# A minibinder for a halobacterial DUF7344 protein

The starting design was a helical minibinder of 94 residues, with its second and third helices set against helices of the target, a DUF7344 domain-containing protein from Halobacteria. All structures and outcomes described here were computed, and no affinity was measured.

Target sequence: MLDQILDALAQQRRRRILIALATDNPRHEDEFNSENEALNRSRSRNYHVHLPKLADAGFIEWDQEENTVMRGPRFEEIQPFLELVEEYEDTSSDDGPEY

Starting binder sequence: SPPPLTKRDLRKLADKIEQAADGELNMAEAKAVVREILRVMREHPEDLSTEIYNGLLLGGVMVKFMIKNGGKASAESKAMMREAVSMLREALAQ

The two are predicted to dock like this:
Amino acid sequence: MLDQILDALAQQRRRRILIALATDNPRHEDEFNSENEALNRSRSRNYHVHLPKLADAGFIEWDQEENTVMRGPRFEEIQPFLELVEEYEDTSSDDGPEY
Amino acid sequence: SPPPLTKRDLRKLADKIEQAADGELNMAEAKAVVREILRVMREHPEDLSTEIYNGLLLGGVMVKFMIKNGGKASAESKAMMREAVSMLREALAQ
Repeated sequence: MLDQILDALAQQRRRRILIALATDNPRHEDEFNSENEALNRSRSRNYHVHLPKLADAGFIEWDQEENTVMRGPRFEEIQPFLELVEEYEDTSSDDGPEY
Repeated sequence: SPPPLTKRDLRKLADKIEQAADGELNMAEAKAVVREILRVMREHPEDLSTEIYNGLLLGGVMVKFMIKNGGKASAESKAMMREAVSMLREALAQ
């Protein structure tokens, strides 16, 4: 349990996916694409790794037919960790201003 | 710009998390530990190894949970704080 939570949060892309779902659920899969990636192949591998990993752990549900990502059955277990992460990562992924 | 993060700074944080697990921090001190963890993670995001990041995250969450529970922590919560301390200290010994 704890190992899965820490593993899910070890990578910035997975943290951003989970924080987005904590704010608004469900989300369209395309919201998680990198805005500056030029290589479709590279982008596809990132989402093929990160979304499946979170889904396998039960922190998200991923409906590939509807291109929808939503909170999974174990989302509440990771939420206290997301609250801390949210307090320090809220602006970094958008290149927006710091606090 | 913030001053460079040092191993001594991180050791002090690990010591404070351990004091929390030992019941040696009052509420104000526990809140200060969480604030300092957040400051480090916010100001030095690229300087943190995976092990340091995980230790600070685990320690911060568990101390924050203790604060929400009026300063009380279960044996399991204390064990998680000590695990965070172990992660930090092992990373800092390298």

On binder helix 3, Leu57, Leu58 and Val61 covered a nonpolar patch formed by target Leu2, Leu9, Pro80, Phe81 and Leu84. Binder Asn54 rested on target Leu6, while binder Tyr53 lay against target Arg15 and Tyr88, hydrogen-bonding to the latter. Binder Lys64 and Lys68 formed salt bridges with target Glu87 and Glu83, respectively. From helix 2, Leu38, Met41 and Arg42 gathered around target Tyr88, with Leu38 also reaching Leu84 and Glu87.

Each variant carried mutations in the binder and was compared with its parent, the best design up to that point.

1. Met41Phe, Leu58Ile and Met62His together decreased predicted affinity. Met41 had met target Tyr88 and Leu58 had covered target Leu2 and Phe81, whereas Met62 had no regular partner. The variant could not be placed reliably. A rigid ring or an earlier side-chain branch may have fitted poorly, and the starting design remained the parent.

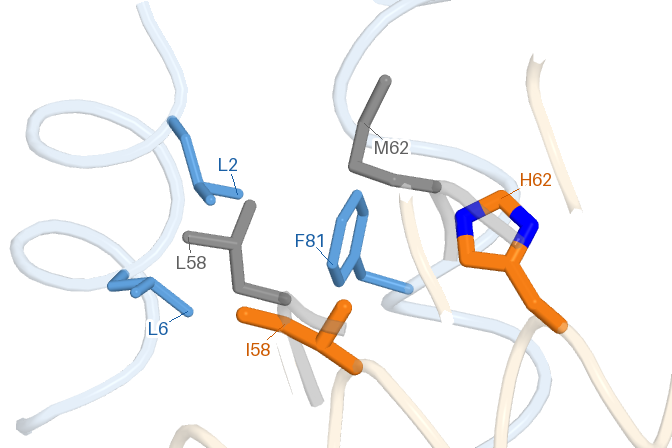
Leu58Ile and Met62His are shown with target Leu2, Leu6 and Phe81, with old side chains gray, new ones orange and target residues blue. These views use one predicted model apiece and draw its polar contacts as dashes; the text counts only contacts that most of the models share.

2. Lys31Arg, Met41Leu and Ser77Thr brought a predicted gain and were carried forward. Leu41 lay against target Tyr88 as methionine had, while positions 31 and 77, on helices 2 and 4, made no lasting contact. The less flexible leucine may have suited the ring better, although its effect was not isolated.

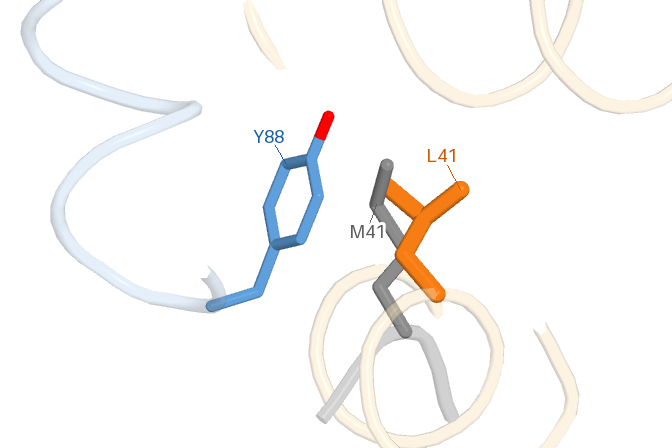
Met41Leu is shown beside target Tyr88.

3. With Ser1Met, Glu29Asp and Asn54Ala, the modelled interface deteriorated, and the parent was kept. Only Asn54 had consistently touched the target, at Leu6. Alanine may have covered too little of that leucine, but no dependable binding geometry emerged to confirm this.

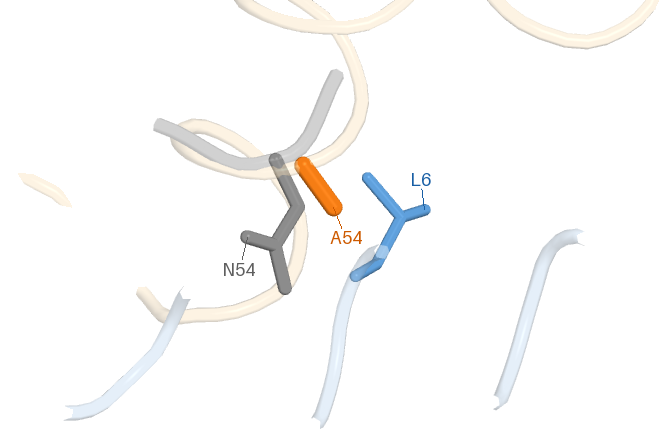
Asn54Ala is shown beside target Leu6.

4. Thr50Val and Asn54Ser, both on helix 3, were predicted to weaken binding and were not retained. Serine preserved the contact with target Leu6, and valine grazed target Ala10 where threonine had made no regular contact. These contacts did not explain the loss.

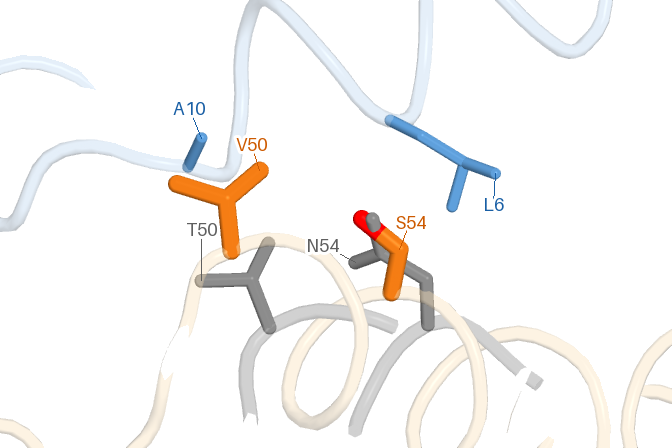
Thr50Val and Asn54Ser appear with target Leu6 and Ala10.

5. Leu38Tyr, Leu41Met and Met87Ile produced a large predicted loss, leaving the binder's placement uncertain. All three sites had touched the target: Leu38 at Leu84, Glu87 and Tyr88, Leu41 at Tyr88, and Met87, from helix 4, at Leu6. Tyrosine may have crowded the site at 38, though either companion could have contributed.

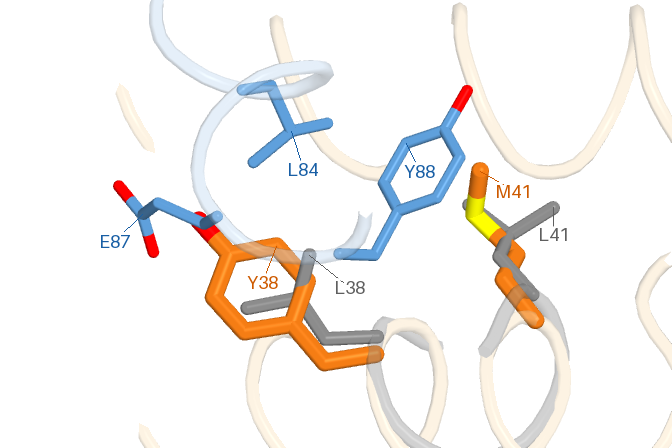
Leu38Tyr and Leu41Met are overlaid on the parent's pose with target Leu84, Glu87 and Tyr88.

6. Gly60Tyr alone sharply decreased predicted affinity. This helix 3 glycine had just brushed target Leu84, and the variant had no convincing bound arrangement. The absence of a side chain probably let the helices approach closely, leaving no room for a ring.

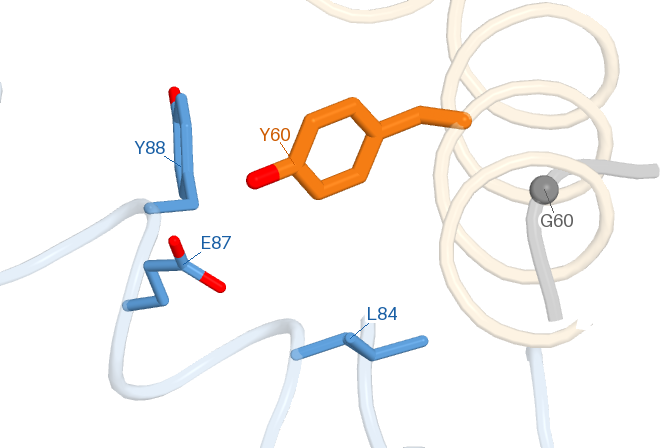
Gly60Tyr is shown with target Leu84, Glu87 and Tyr88.

7. The variant carrying Arg42Met and Lys68Glu was expected to be a much weaker binder. Arg42 had lightly touched target Glu87 and Tyr88, and Lys68 had paired with target Glu83. The new contacts were uncertain, but removing one positive charge and reversing another plausibly disfavored this acidic stretch of the target.

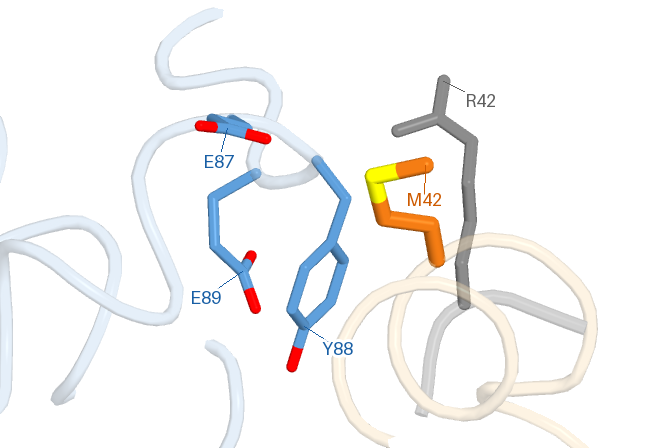
Arg42Met appears with target Glu87, Tyr88 and Glu89.

8. Tyr53Asp was predicted to weaken binding greatly. The parent's tyrosine had both leaned on target Tyr88 and hydrogen-bonded to it, and no reliable complex was obtained without it. Aspartate, short and charged, presumably supplied neither the ring's surface nor the hydroxyl's reach.

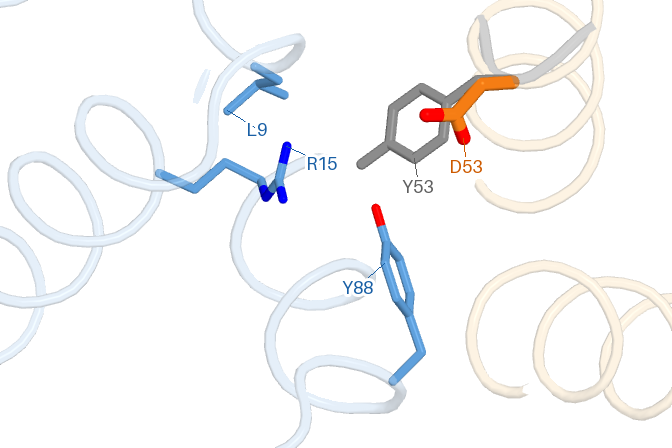
Tyr53Asp is overlaid on the parent's pose with target Leu9, Arg15 and Tyr88.

9. With Leu38His, the modelled interface deteriorated severely. Leucine had nestled against target Leu84, Glu87 and Tyr88, whereas the histidine variant found no well-defined position. This single mutation suggested that a flat, polar ring was a poor substitute for aliphatic packing here.

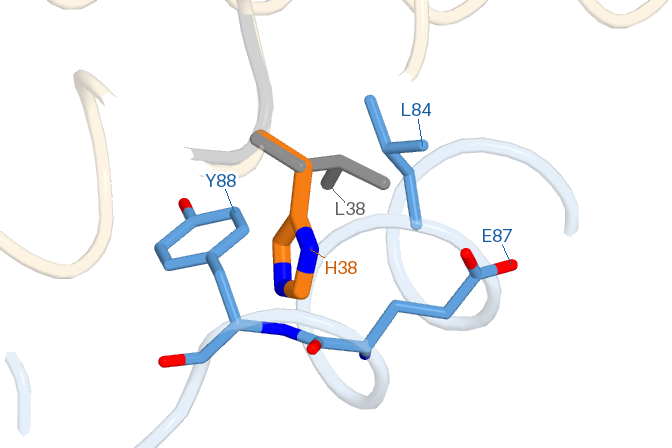
Leu38His is overlaid on the parent's pose with target Leu84, Glu87 and Tyr88.

10. Asp9Gln and Asn54Ala lowered predicted affinity and left the binding geometry unresolved. Asp9, on helix 1, had no regular target partner, while Asn54 had rested on target Leu6. A second loss involving Ala54 cast suspicion on that residue, although it was never tested alone.

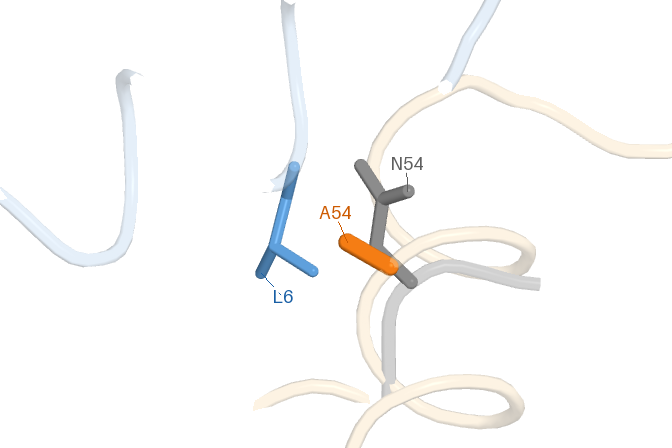
Asn54Ala is drawn with target Leu6.

11. Leu57Tyr and Val61Glu led to a steep predicted loss. Leu57 had contacted target Leu9, Phe81, Leu84 and Val85, and Val61 had met target Pro80, Phe81 and Leu84. The variant could not be positioned with confidence. Forcing a larger ring and a carboxylate into this hydrophobic patch was probably costly.

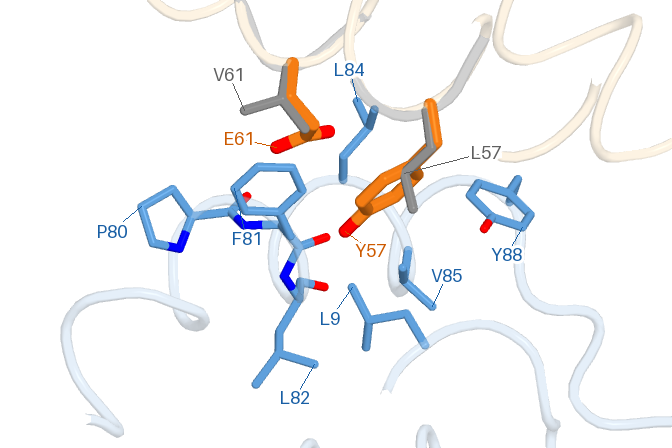
Leu57Tyr and Val61Glu are overlaid on the parent's pose with target residues including Leu9, Pro80, Phe81, Leu84 and Val85.

12. Leu41Trp, Lys64Tyr and Phe65Leu greatly decreased predicted affinity, and no clear bound arrangement remained. Leu41 had touched target Tyr88, Lys64 had paired with target Glu87, and Phe65 had lacked a consistent partner. Excess bulk at 41 and loss of the salt bridge were both plausible causes.

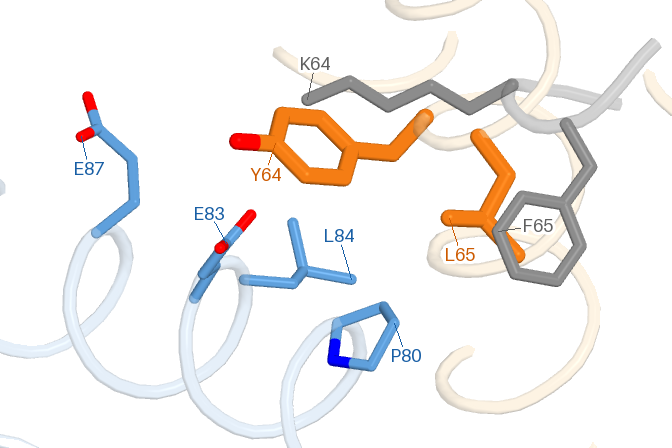
Lys64Tyr and Phe65Leu appear with target Pro80, Glu83, Leu84 and Glu87.

13. Gly60Val was expected to give a far weaker binder. Glycine had skimmed target Leu84, and with valine the complex became ill-defined. Since a modest nonpolar side chain also fared badly, lack of space seemed the likeliest explanation for both this result and that of Gly60Tyr.

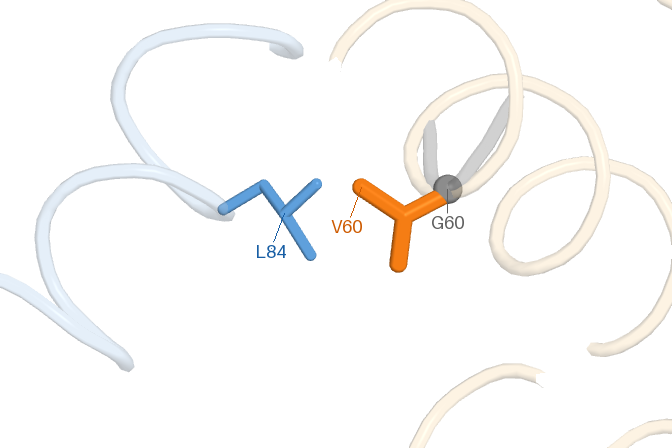
Gly60Val is overlaid on the parent's pose beside target Leu84.

14. Arg42Tyr, Tyr53His and Gly60Ala caused a large predicted loss. The parent had light contacts from Arg42 to target Glu87 and Tyr88 and from Gly60 to target Leu84, plus Tyr53's packing and hydrogen bond with Tyr88. With three mutations and no trustworthy placement, the result could not show whether alanine alone was too large at 60.

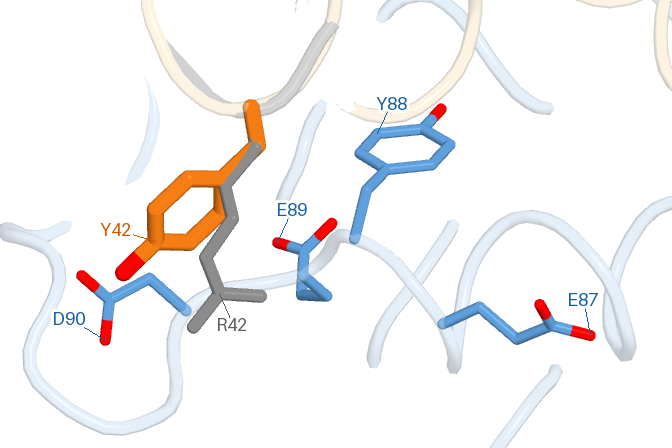
Arg42Tyr is overlaid on the parent's pose with target Glu87, Tyr88, Glu89 and Asp90.

15. Asn54Ser, Gly71Leu and Leu88Ile increased predicted affinity, and this variant replaced variant 2 as the parent. Ser54 kept the contact with target Leu6, while binder positions 71, in a loop, and 88, on helix 4, still had no regular target partner. Binder Tyr53 gained a hydrogen bond to target Arg15, which may have helped. Asn54Ser had also featured in a loss, so serine could not be credited by itself.

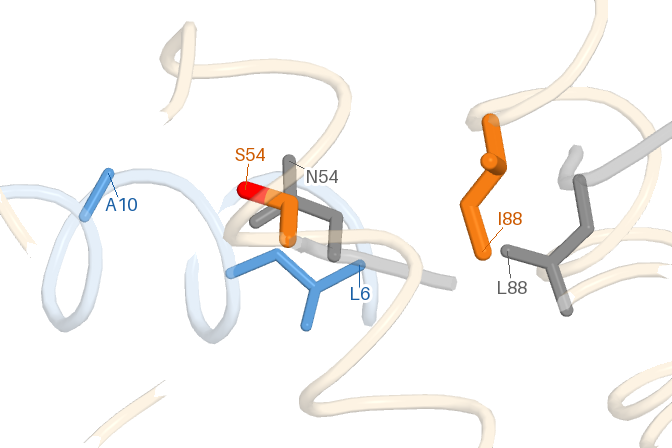
Asn54Ser and Leu88Ile are shown with target Leu6 and Ala10.

16. Leu38Phe, Lys68Asp and Met80Trp were predicted to weaken binding severely, leaving the new contacts undetermined. Leu38 had adjoined target Leu84, Glu87 and Tyr88, Lys68 had by now only grazed target Glu83, and Met80 had made no lasting contact. A ring at 38 and an acid near Glu83 each echoed earlier losses.

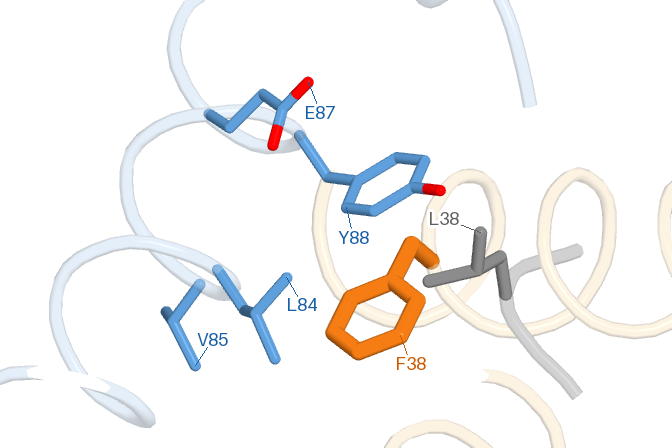
Leu38Phe appears with target Leu84, Val85, Glu87 and Tyr88.

17. With Val34Leu on helix 2, the modelled interface improved, and the mutation was kept. Valine had not consistently reached the target, whereas leucine just touched target Leu84. Binder Leu38 meanwhile lost its contact with target Glu87. The longer side chain may have extended the nonpolar face of the helix.

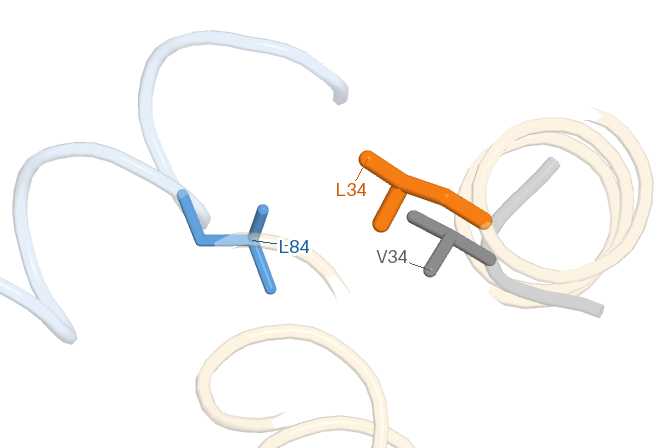
Val34Leu is shown beside target Leu84.

18. Pro45Gly and Lys68Arg were predicted to strengthen binding, and both passed into the parent. Neither position, on helices 2 and 3 respectively, held a persistent target contact just before or after the change, so the contacts left this gain unexplained.

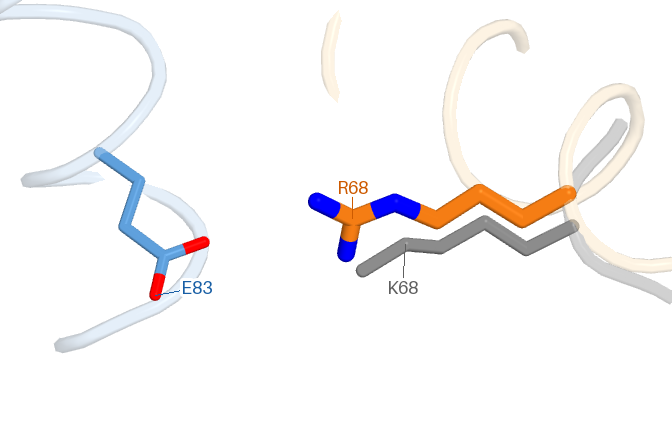
Lys68Arg is drawn with target Glu83.

19. Leu34Glu sharply lowered predicted affinity and was not retained. In this parent, Leu34 lay against Tyr99 in the target's terminal loop. The variant had no reliable placement, but a charged carboxylate was probably a poor replacement for leucine against that aromatic ring.

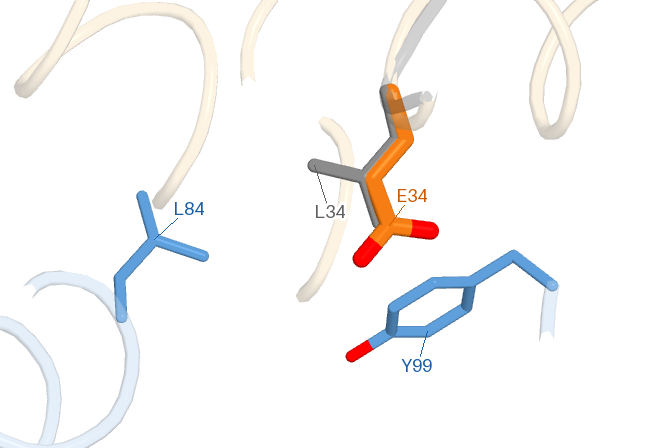
Leu34Glu is overlaid on the parent's pose with target Leu84 and Tyr99.

Variant 18 was the best design overall and was expected to be a much stronger binder than the starting design. It carried Lys31Arg, Val34Leu, Met41Leu, Pro45Gly, Asn54Ser, Lys68Arg, Gly71Leu, Ser77Thr and Leu88Ile, and its interface was predicted with confidence.

Final binder sequence: SPPPLTKRDLRKLADKIEQAADGELNMAEARAVLREILRVLREHGEDLSTEIYSGLLLGGVMVKFMIRNGLKASAETKAMMREAVSMIREALAQ

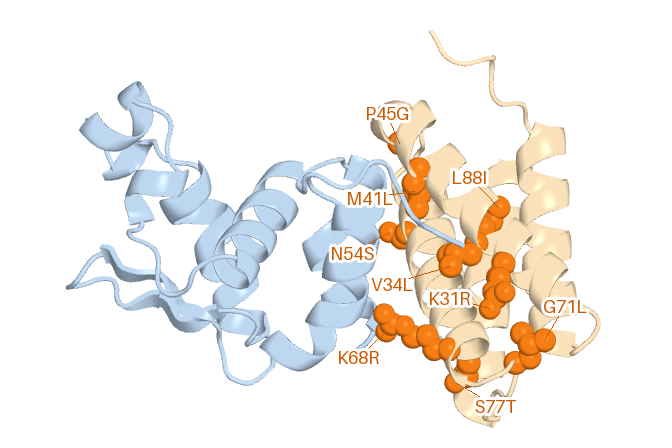
The whole final complex is shown with the target pale blue, the binder pale orange and side chains that differ from the start as orange spheres.

Against this target, the predictions favored a close-fitting aliphatic center. Binder Leu57, Leu58 and Val61 together covered target Leu2, Leu6, Leu9, Phe81, Leu84 and Val85, with Gly60 apparently allowing the close approach. Binder Ser54 and Met87 added contacts with target Leu6. On helix 2, leucines were favored at 34, 38 and 41, against target Leu84, Tyr88 and Tyr99.

Around that center, the favored design placed polar and basic side chains. Binder Tyr53 packed against and hydrogen-bonded to both target Arg15 and Tyr88, Lys64 paired with target Glu87, and Arg42 lay on target Tyr88. Binder Arg31 and Arg35 met target Tyr99, with Arg35 also hydrogen-bonding to its backbone.

The clearest predicted liabilities, each seen alone, were valine or tyrosine at binder position 60, histidine at 38, aspartate at 53 and glutamate at 34. Combined mutations argued more tentatively against other rings at 38, rings at 41 or 57, alanine at 54, a charge at 61, and loss of positive charge at 42, 64 or 68.